Reshaping a minibinder against a Paenibacillus N-acetyltransferase

The starting design is a largely helical minibinder of 69 residues, and modelling cannot place it reliably on its target, an N-acetyltransferase from Paenibacillus. All structures and binding effects here are computed, so experiments might show something different.

Target sequence: MNIRLMEERDQDSMIELWLRGSEQAHHFIPMEYWSSKQSEMKNVYLPMSESYVLEIDGHIRGFISIVGSYLAALFIDPEYQSQGYGRKLLDHIKSRQERLELKVYKANEQAVQFYSRHGFKVQQEMLDPDTRQPEYLMEWTKSK

Starting binder: EDEELYRVLRRFYSKETSRRLLEVIREHGLVPELREELREFLENGSIDGIPQFLFQFLQENVGDFRARI

Co-folded model of the target and the binder:
Amino acid sequence: MNIRLMEERDQDSMIELWLRGSEQAHHFIPMEYWSSKQSEMKNVYLPMSESYVLEIDGHIRGFISIVGSYLAALFIDPEYQSQGYGRKLLDHIKSRQERLELKVYKANEQAVQFYSRHGFKVQQEMLDPDTRQPEYLMEWTKSK
Amino acid sequence: EDEELYRVLRRFYSKETSRRLLEVIREHGLVPELREELREFLENGSIDGIPQFLFQFLQENVGDFRARI
Repeated sequence: MNIRLMEERDQDSMIELWLRGSEQAHHFIPMEYWSSKQSEMKNVYLPMSESYVLEIDGHIRGFISIVGSYLAALFIDPEYQSQGYGRKLLDHIKSRQERLELKVYKANEQAVQFYSRHGFKVQQEMLDPDTRQPEYLMEWTKSK
Repeated sequence: EDEELYRVLRRFYSKETSRRLLEVIREHGLVPELREELREFLENGSIDGIPQFLFQFLQENVGDFRARI
């Protein structure tokens, strides 16, 4: 198991993982929504971000993306979930940050619970205008 | 074309990414709004904060690809 900075050659694998993860975790949103954003994810979103990949036996099985203090993405291969890899990626980022914030759909109960267990607290509930789904703004601050 | 904005983007992103970002901003008619908000941001923030500012600007005005788990 290895965590390293994303390289350009990783982007297609990351997009594939992101789509499979979205299909699993965001089933309450039509898959067309995520599929329609592939090009922007690859050509705009990922290049704008600082991303780290989790690699197991030469394959990308997870990644985490940040932009400043905003945690933009955290995905684990569905077949590799519940093995502590999400925490390992998150801990990698936390060691470099004083504060993190994120948005998570309220209906994604597993993700809300995951972030809560890892020190994030709900700050605000709002509506995502694109998907019309309720979402939480959550924040983590490094303890003294 | 806005050469000033392009030079700002090029401090943080490749030529290809900077061109794509500027294209998206222009297609949505957002160049004047970005210039105003960026100038205002820089009065109180640092240059190192521009990537997060720009990302949030795009999320608010163009739409986003929220990756949530």

Each variant is built on the best design so far, the template, and compared with it. Changes are always in the binder.

The R66→K/A67→E variant is predicted to perform on a par with the starting design. In its model, K66, in the binder's tail, forms a salt bridge with target D128 and a backbone hydrogen bond to Y45, while E67 lies against target M41 and A73. These contacts bring no clear advantage, and neither change is kept.

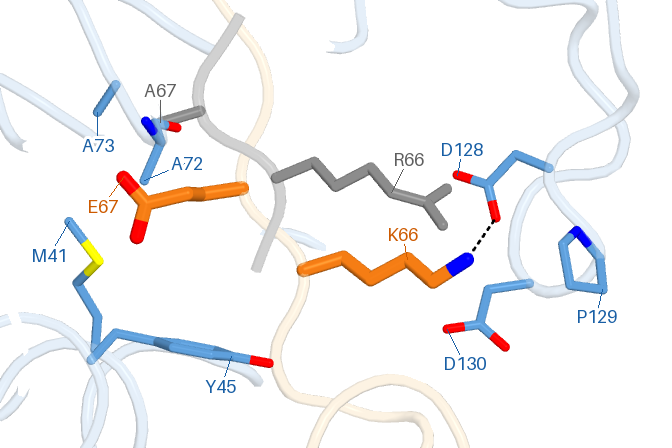
R66→K/A67→E near target M41, Y45, A73 and D128, with old side chains gray, new ones orange and target residues blue. Dashes in these pictures mark polar contacts in a single prediction; the text counts only contacts that most of the models share.

The binder is changed by H28→Y/Q56→L, and predicted binding improves. Y28, on helix 2, hydrogen-bonds to target E40, and L56, on helix 4, rests against target Y70. Tyrosine reaches farther than histidine and leucine offers an aromatic ring a nonpolar partner, so either could be helping to settle the pose. The pair becomes the template.

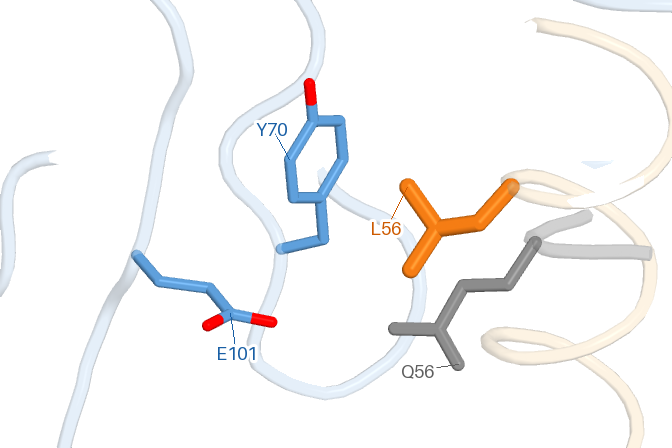
Q56→L beside target Y70 and E101.

With F65→I, predicted binding comes out about equal to the template's. In the tail, phenylalanine touches target W18, M41, Y45, A72 and A73, whereas isoleucine keeps only M41 and Y45. Its neighbours may make up the difference, with new hydrogen bonds from binder D64 to target Y33 and from binder R68 to the K103 backbone. The template stays.

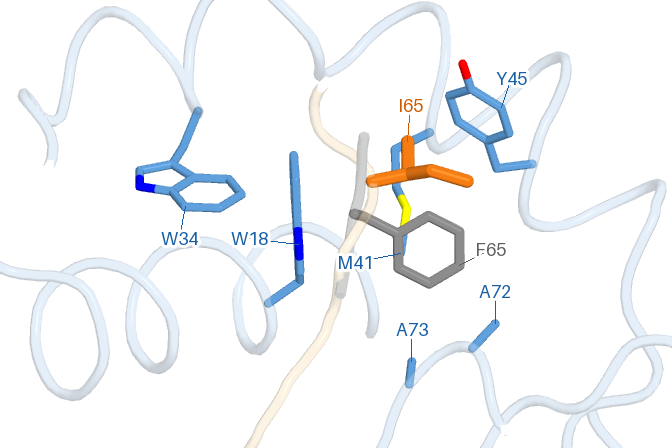
F65→I among target W18, M41, Y45, A72 and A73.

For Y13→F/L21→M, the predicted verdict is a large loss, and the binder no longer has a dependable pose. In the template, loop residue Y13 and helix 2 residue L21 both lean on target M48, and L21 also on V44. Removing a hydroxyl and exchanging a branched chain for a flexible one look mild, but at least one is poorly tolerated here. Both are dropped.

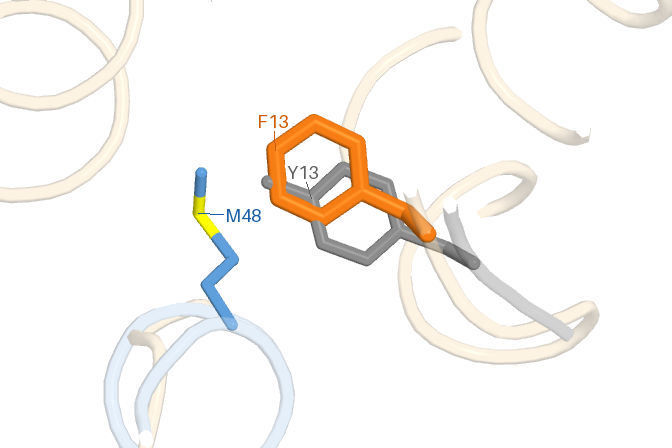
Y13→F near target M48, with the variant laid onto the earlier design's pose.

Once Q59→E/D64→G is introduced, the modelled interaction strengthens greatly. On helix 4, E59 keeps the glutamine's hydrogen bond to target Y70, now packs against that residue too, and puts a negative charge near K103. D64 only grazes target W18, Y33, W34, K37 and Y45, while G64 bonds to Y33 through its backbone. Glycine may ease the tail into this aromatic region, though the two effects cannot be separated. Both are carried forward.

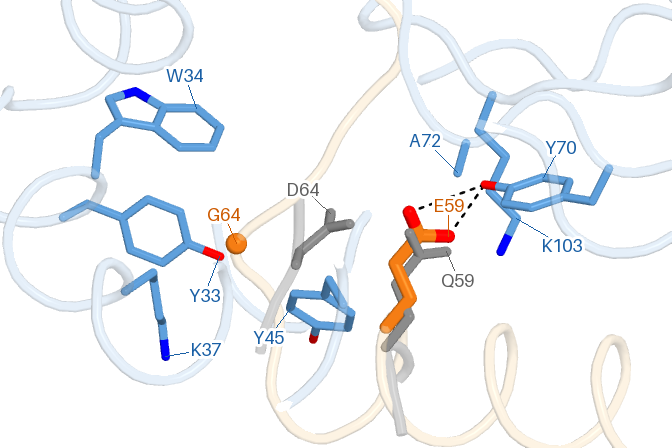
Q59→E/D64→G with target Y33, W34, K37, Y45, Y70 and K103.

F65→I, tried on this new template, gives an improved binder in the prediction. Isoleucine retains the ring's contacts with target M41, Y45 and A73, giving up A72. Further along, binder R68 gains hydrogen bonds to target Y70, N108 and the A72 backbone. The benefit probably lies in how the tail settles, perhaps helped by the adjacent glycine, since the same change was neutral before. I65 is kept.

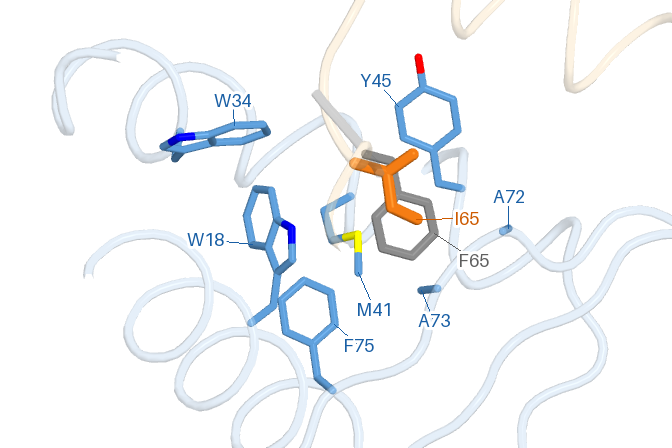
F65→I among target M41, Y45, A72, A73 and F75.

The E16→K form is expected to bind about as well as the template. This helix 2 position has no lasting target contact as glutamate, and lysine merely brushes target E8. The tail also shifts: binder R68 trades its bonds to target Y70, A72 and N108 for contact with H26, and binder A67 pairs with the A72 backbone. The change is not kept.

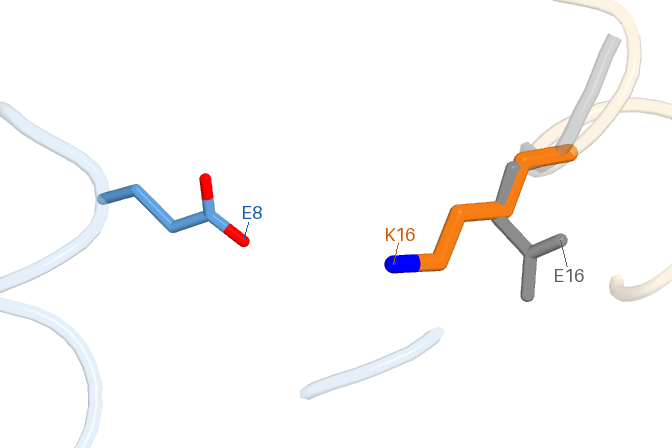
E16→K near target E8.

After Y28→P/R68→Y, predicted binding is severely impaired. Proline loses the hydrogen bond to target E40 and probably distorts helix 2, where binder V24 also leaves target V44. Y68 lies against target H26, W34 and F75, but forfeits the arginine's bonds to Y70, A72, K103 and N108. Binder L58 loses its bond to target Y45 as well. Either change could be responsible, and both are discarded.

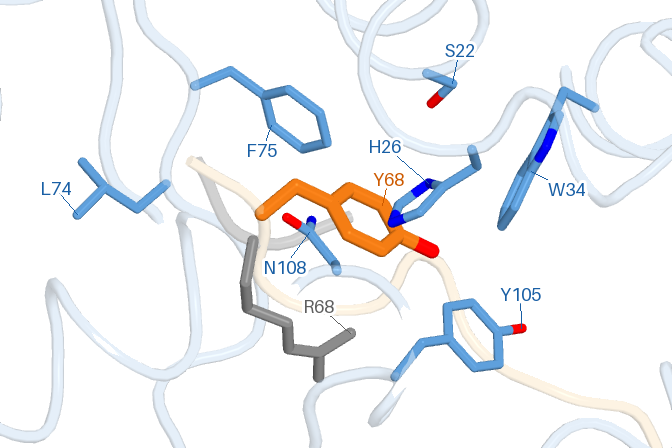
R68→Y near target H26, W34, F75 and N108.

With L21→E/Q52→H/F55→Y/R66→H, predicted binding comes out far weaker, and the pose becomes uncertain. E21 puts a charge where leucine meets nonpolar target V44 and M48. On helix 4, H52 replaces a glutamine bonded to target S69 and E101, and Y55 adds a hydroxyl to a ring nestled among Y45, M48, V67, Y70 and A72. H66 removes the arginine that pairs with target D128 and E135. Any of these could hurt, and none is kept.

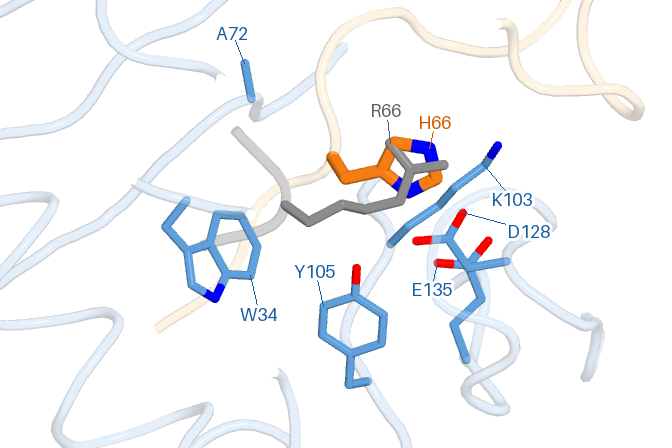
R66→H near target Y105, D128 and E135.

For R20→S/R68→S, the prediction is a gain. On helix 2, S20 touches target N43 just as arginine does. S68 gives up the arginine's bonds to target Y70, A72 and K103, instead sitting against F75 and bonding to N108 and, through its backbone, Y115. Binder I69 also picks up target Q110. A small residue may seat the tail better, although S20 could contribute. Both enter the template.

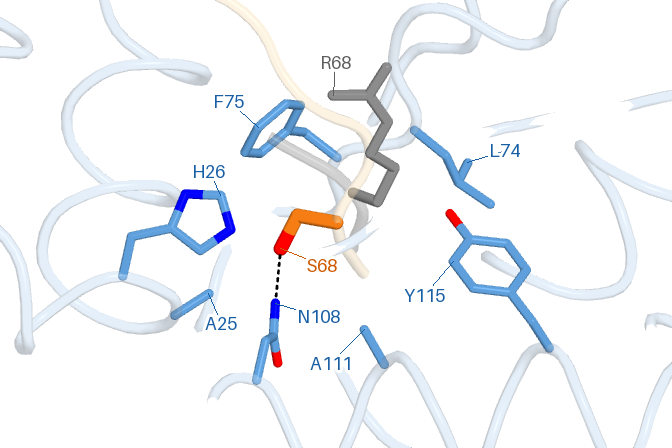
R68→S beside target F75, N108 and Y115.

Once L21→V/I25→L/E60→K/I69→V is introduced, the modelled interaction strengthens. V21 keeps target M48 but lets go of V44. Position 25 stays clear of the target, and position 60 only skims its P129, before and after. V69 preserves the backbone pairing with target L74 and the packing against L74, A111 and F114, exchanging Q110 and a bond to Q81 for contact with Y115. That mostly nonpolar pocket plausibly suits valine, but no single change can be credited. All four are kept.

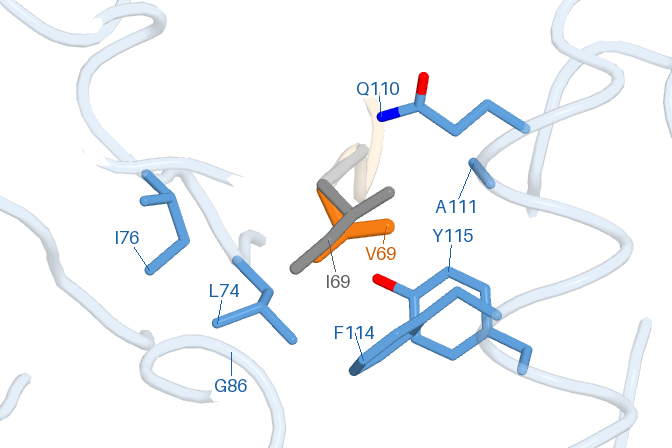
I69→V among target L74, Q110, A111, F114 and Y115.

F55→M/E59→I yields a much poorer binder in the prediction, with no reliable placement. Methionine replaces the rigid ring that spans target Y45, M48, V67, Y70 and A72. Isoleucine can make neither the glutamate's hydrogen bond to target Y70 nor its salt bridge with K103. Helix 4 probably depends on one or both of these anchors, and the template stands.

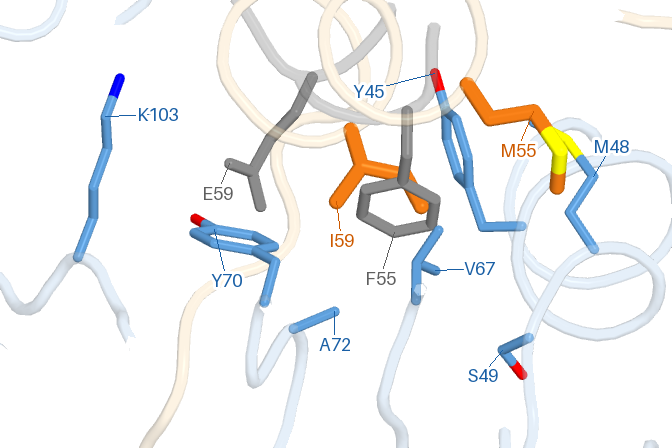
F55→M/E59→I with target Y45, M48, V67, Y70, A72 and K103.

The E33→K/S68→A form performs on a par with the template in the modelling. Position 33, on helix 3, has no steady partner on the target with either charge. A68 loses the bond to target N108 but keeps F75 and Y115 and adds a backbone pairing with L74. Binder A67 also switches its backbone partner from target A72 to K103. Small size may matter more at 68 than the hydroxyl. Neither change is adopted.

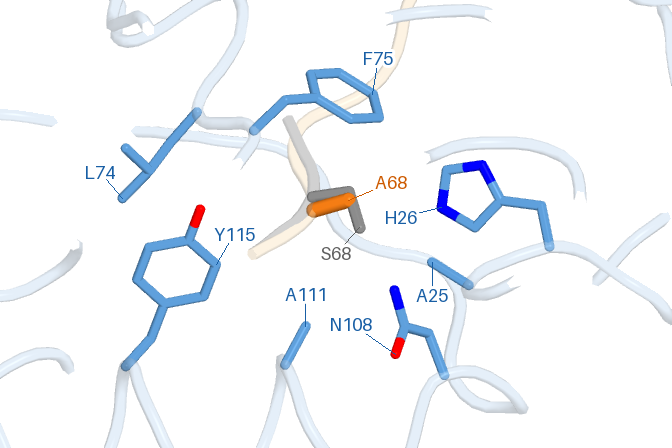
S68→A near target L74, F75, N108 and Y115.

The change G45→N has no net effect on predicted binding. This binder loop position lies away from the target with either residue. Binder I65 loses its backbone bond to target W18, apparently at little cost, and the template is unchanged.

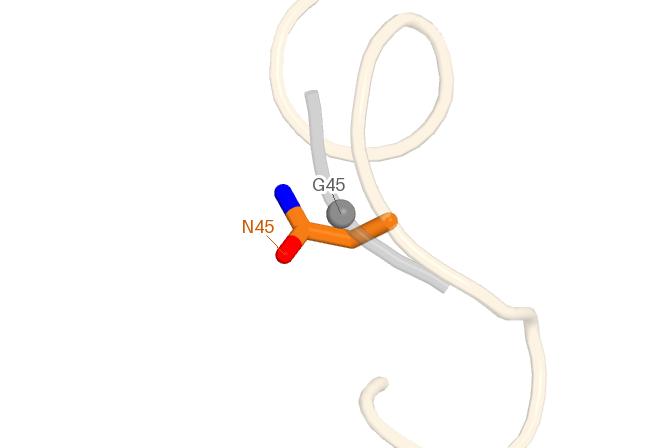
G45→N, with no target residue close enough to be drawn.

With G45→N/S68→A, predicted binding again comes out about equal. N45 remains out of contact, and A68 once more exchanges the bond to target N108 for a backbone pairing with L74, which binder V69 now loses. The serine hydroxyl again looks dispensable, but nothing is gained, so the template stays.

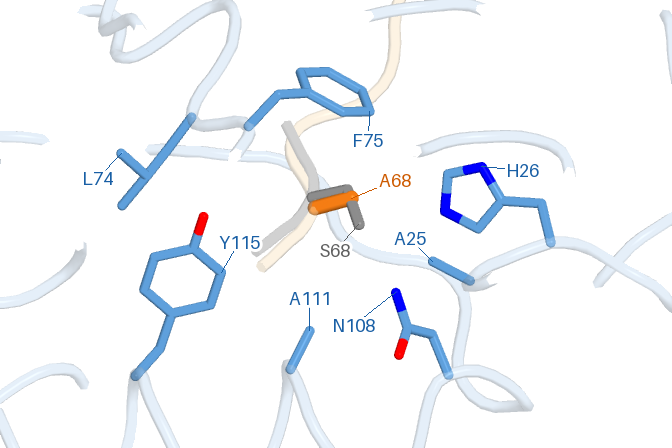
S68→A with target L74, F75, N108 and Y115.

For L54→M/L58→F/E59→A/K60→H, the predicted verdict is a heavy loss, with no trustworthy pose. All four sit on helix 4. In the template, both leucines press on target M48, and L58 also on Y45, where phenylalanine may be too bulky. Alanine removes the links from E59 to target Y70 and K103, while K60 has little contact to lose. The blame cannot be divided, and the set is dropped.

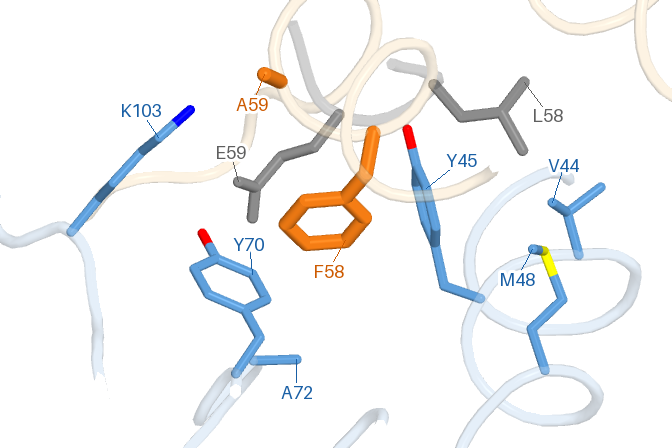
L58→F/E59→A near target Y45, M48, Y70 and K103, with the variant laid onto the earlier design's pose.

Once Y13→F/Y28→S/P51→F/L54→F is introduced, the modelled interaction weakens sharply and the pose is lost. Serine is probably too short for the hydrogen bonds Y28 makes to target K37 and E40. Y13 and L54 contact target M48 and P51 sits at its edge, so two extra rings may crowd that patch. Y13→F has now appeared in two large losses, though never alone. None of these is kept.

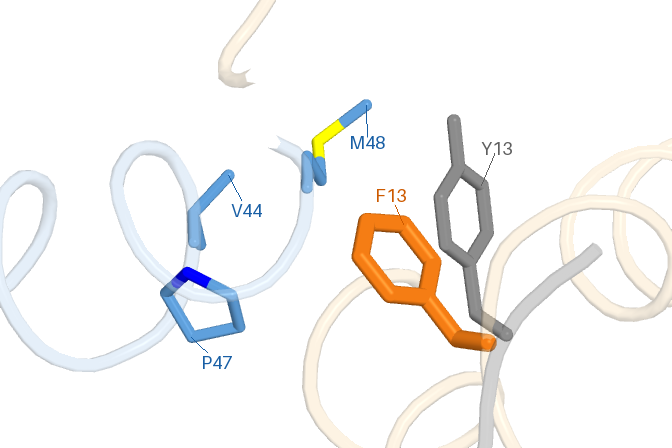
Y13→F near target V44, P47 and M48, with the variant laid onto the earlier design's pose.

D2→E gives an equivalent binder in the prediction. It preserves the charge at a helix 1 position where neither residue engages the target, and the template stays.

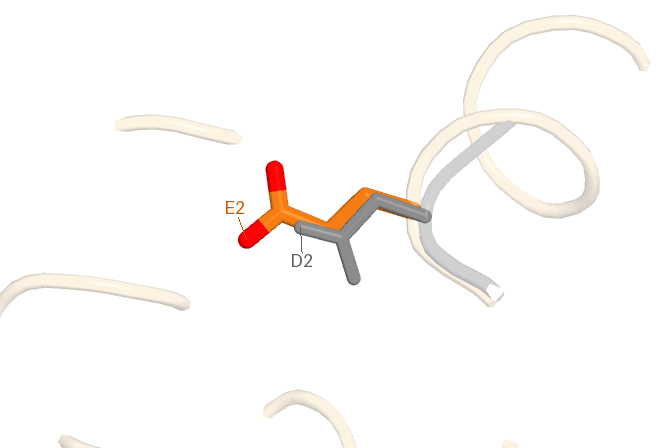
D2→E, with no target residue near enough to be drawn.

The best design overall carries R20→S/L21→V/I25→L/H28→Y/Q56→L/Q59→E/E60→K/D64→G/F65→I/R68→S/I69→V. It is predicted to bind far better than the start, and its interface is modelled with confidence.

Final binder: EDEELYRVLRRFYSKETSRSVLEVLREYGLVPELREELREFLENGSIDGIPQFLFLFLEKNVGGIRASV

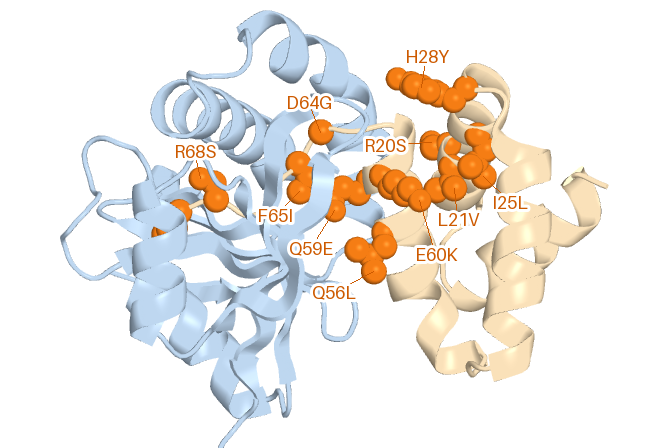
The final complex, with the target pale blue, the binder pale orange and side chains that differ from the start as orange spheres.

The predictions favor a binder that covers target V44, Y45 and M48 with closely fitted, largely nonpolar side chains: Y13, V21, V24, L54, F55 and L58. Around target Y70 they favor leucine at 56, glutamine at 52 to bond with S69 and E101, and glutamate at 59 to reach K103. Tyrosine at 28 supplies hydrogen bonds to target K37 and E40.

In the tail, they favor glycine at 64, isoleucine at 65 against target M41 and Y45, and arginine at 66 for D128 and E135. Position 68 does well with serine or alanine, and valine at 69 fits among target L74, A111, F114 and Y115, with the tail's backbone pairing to A72 and L74.

The predictions argue against added charge or bulk around target M48, proline in helix 2, a large ring at 68, and giving up Y13, Y28, F55 or E59, though each warning rests on changes made in combination. The changes tried at peripheral binder positions 2, 16, 33 and 45 make little predicted difference.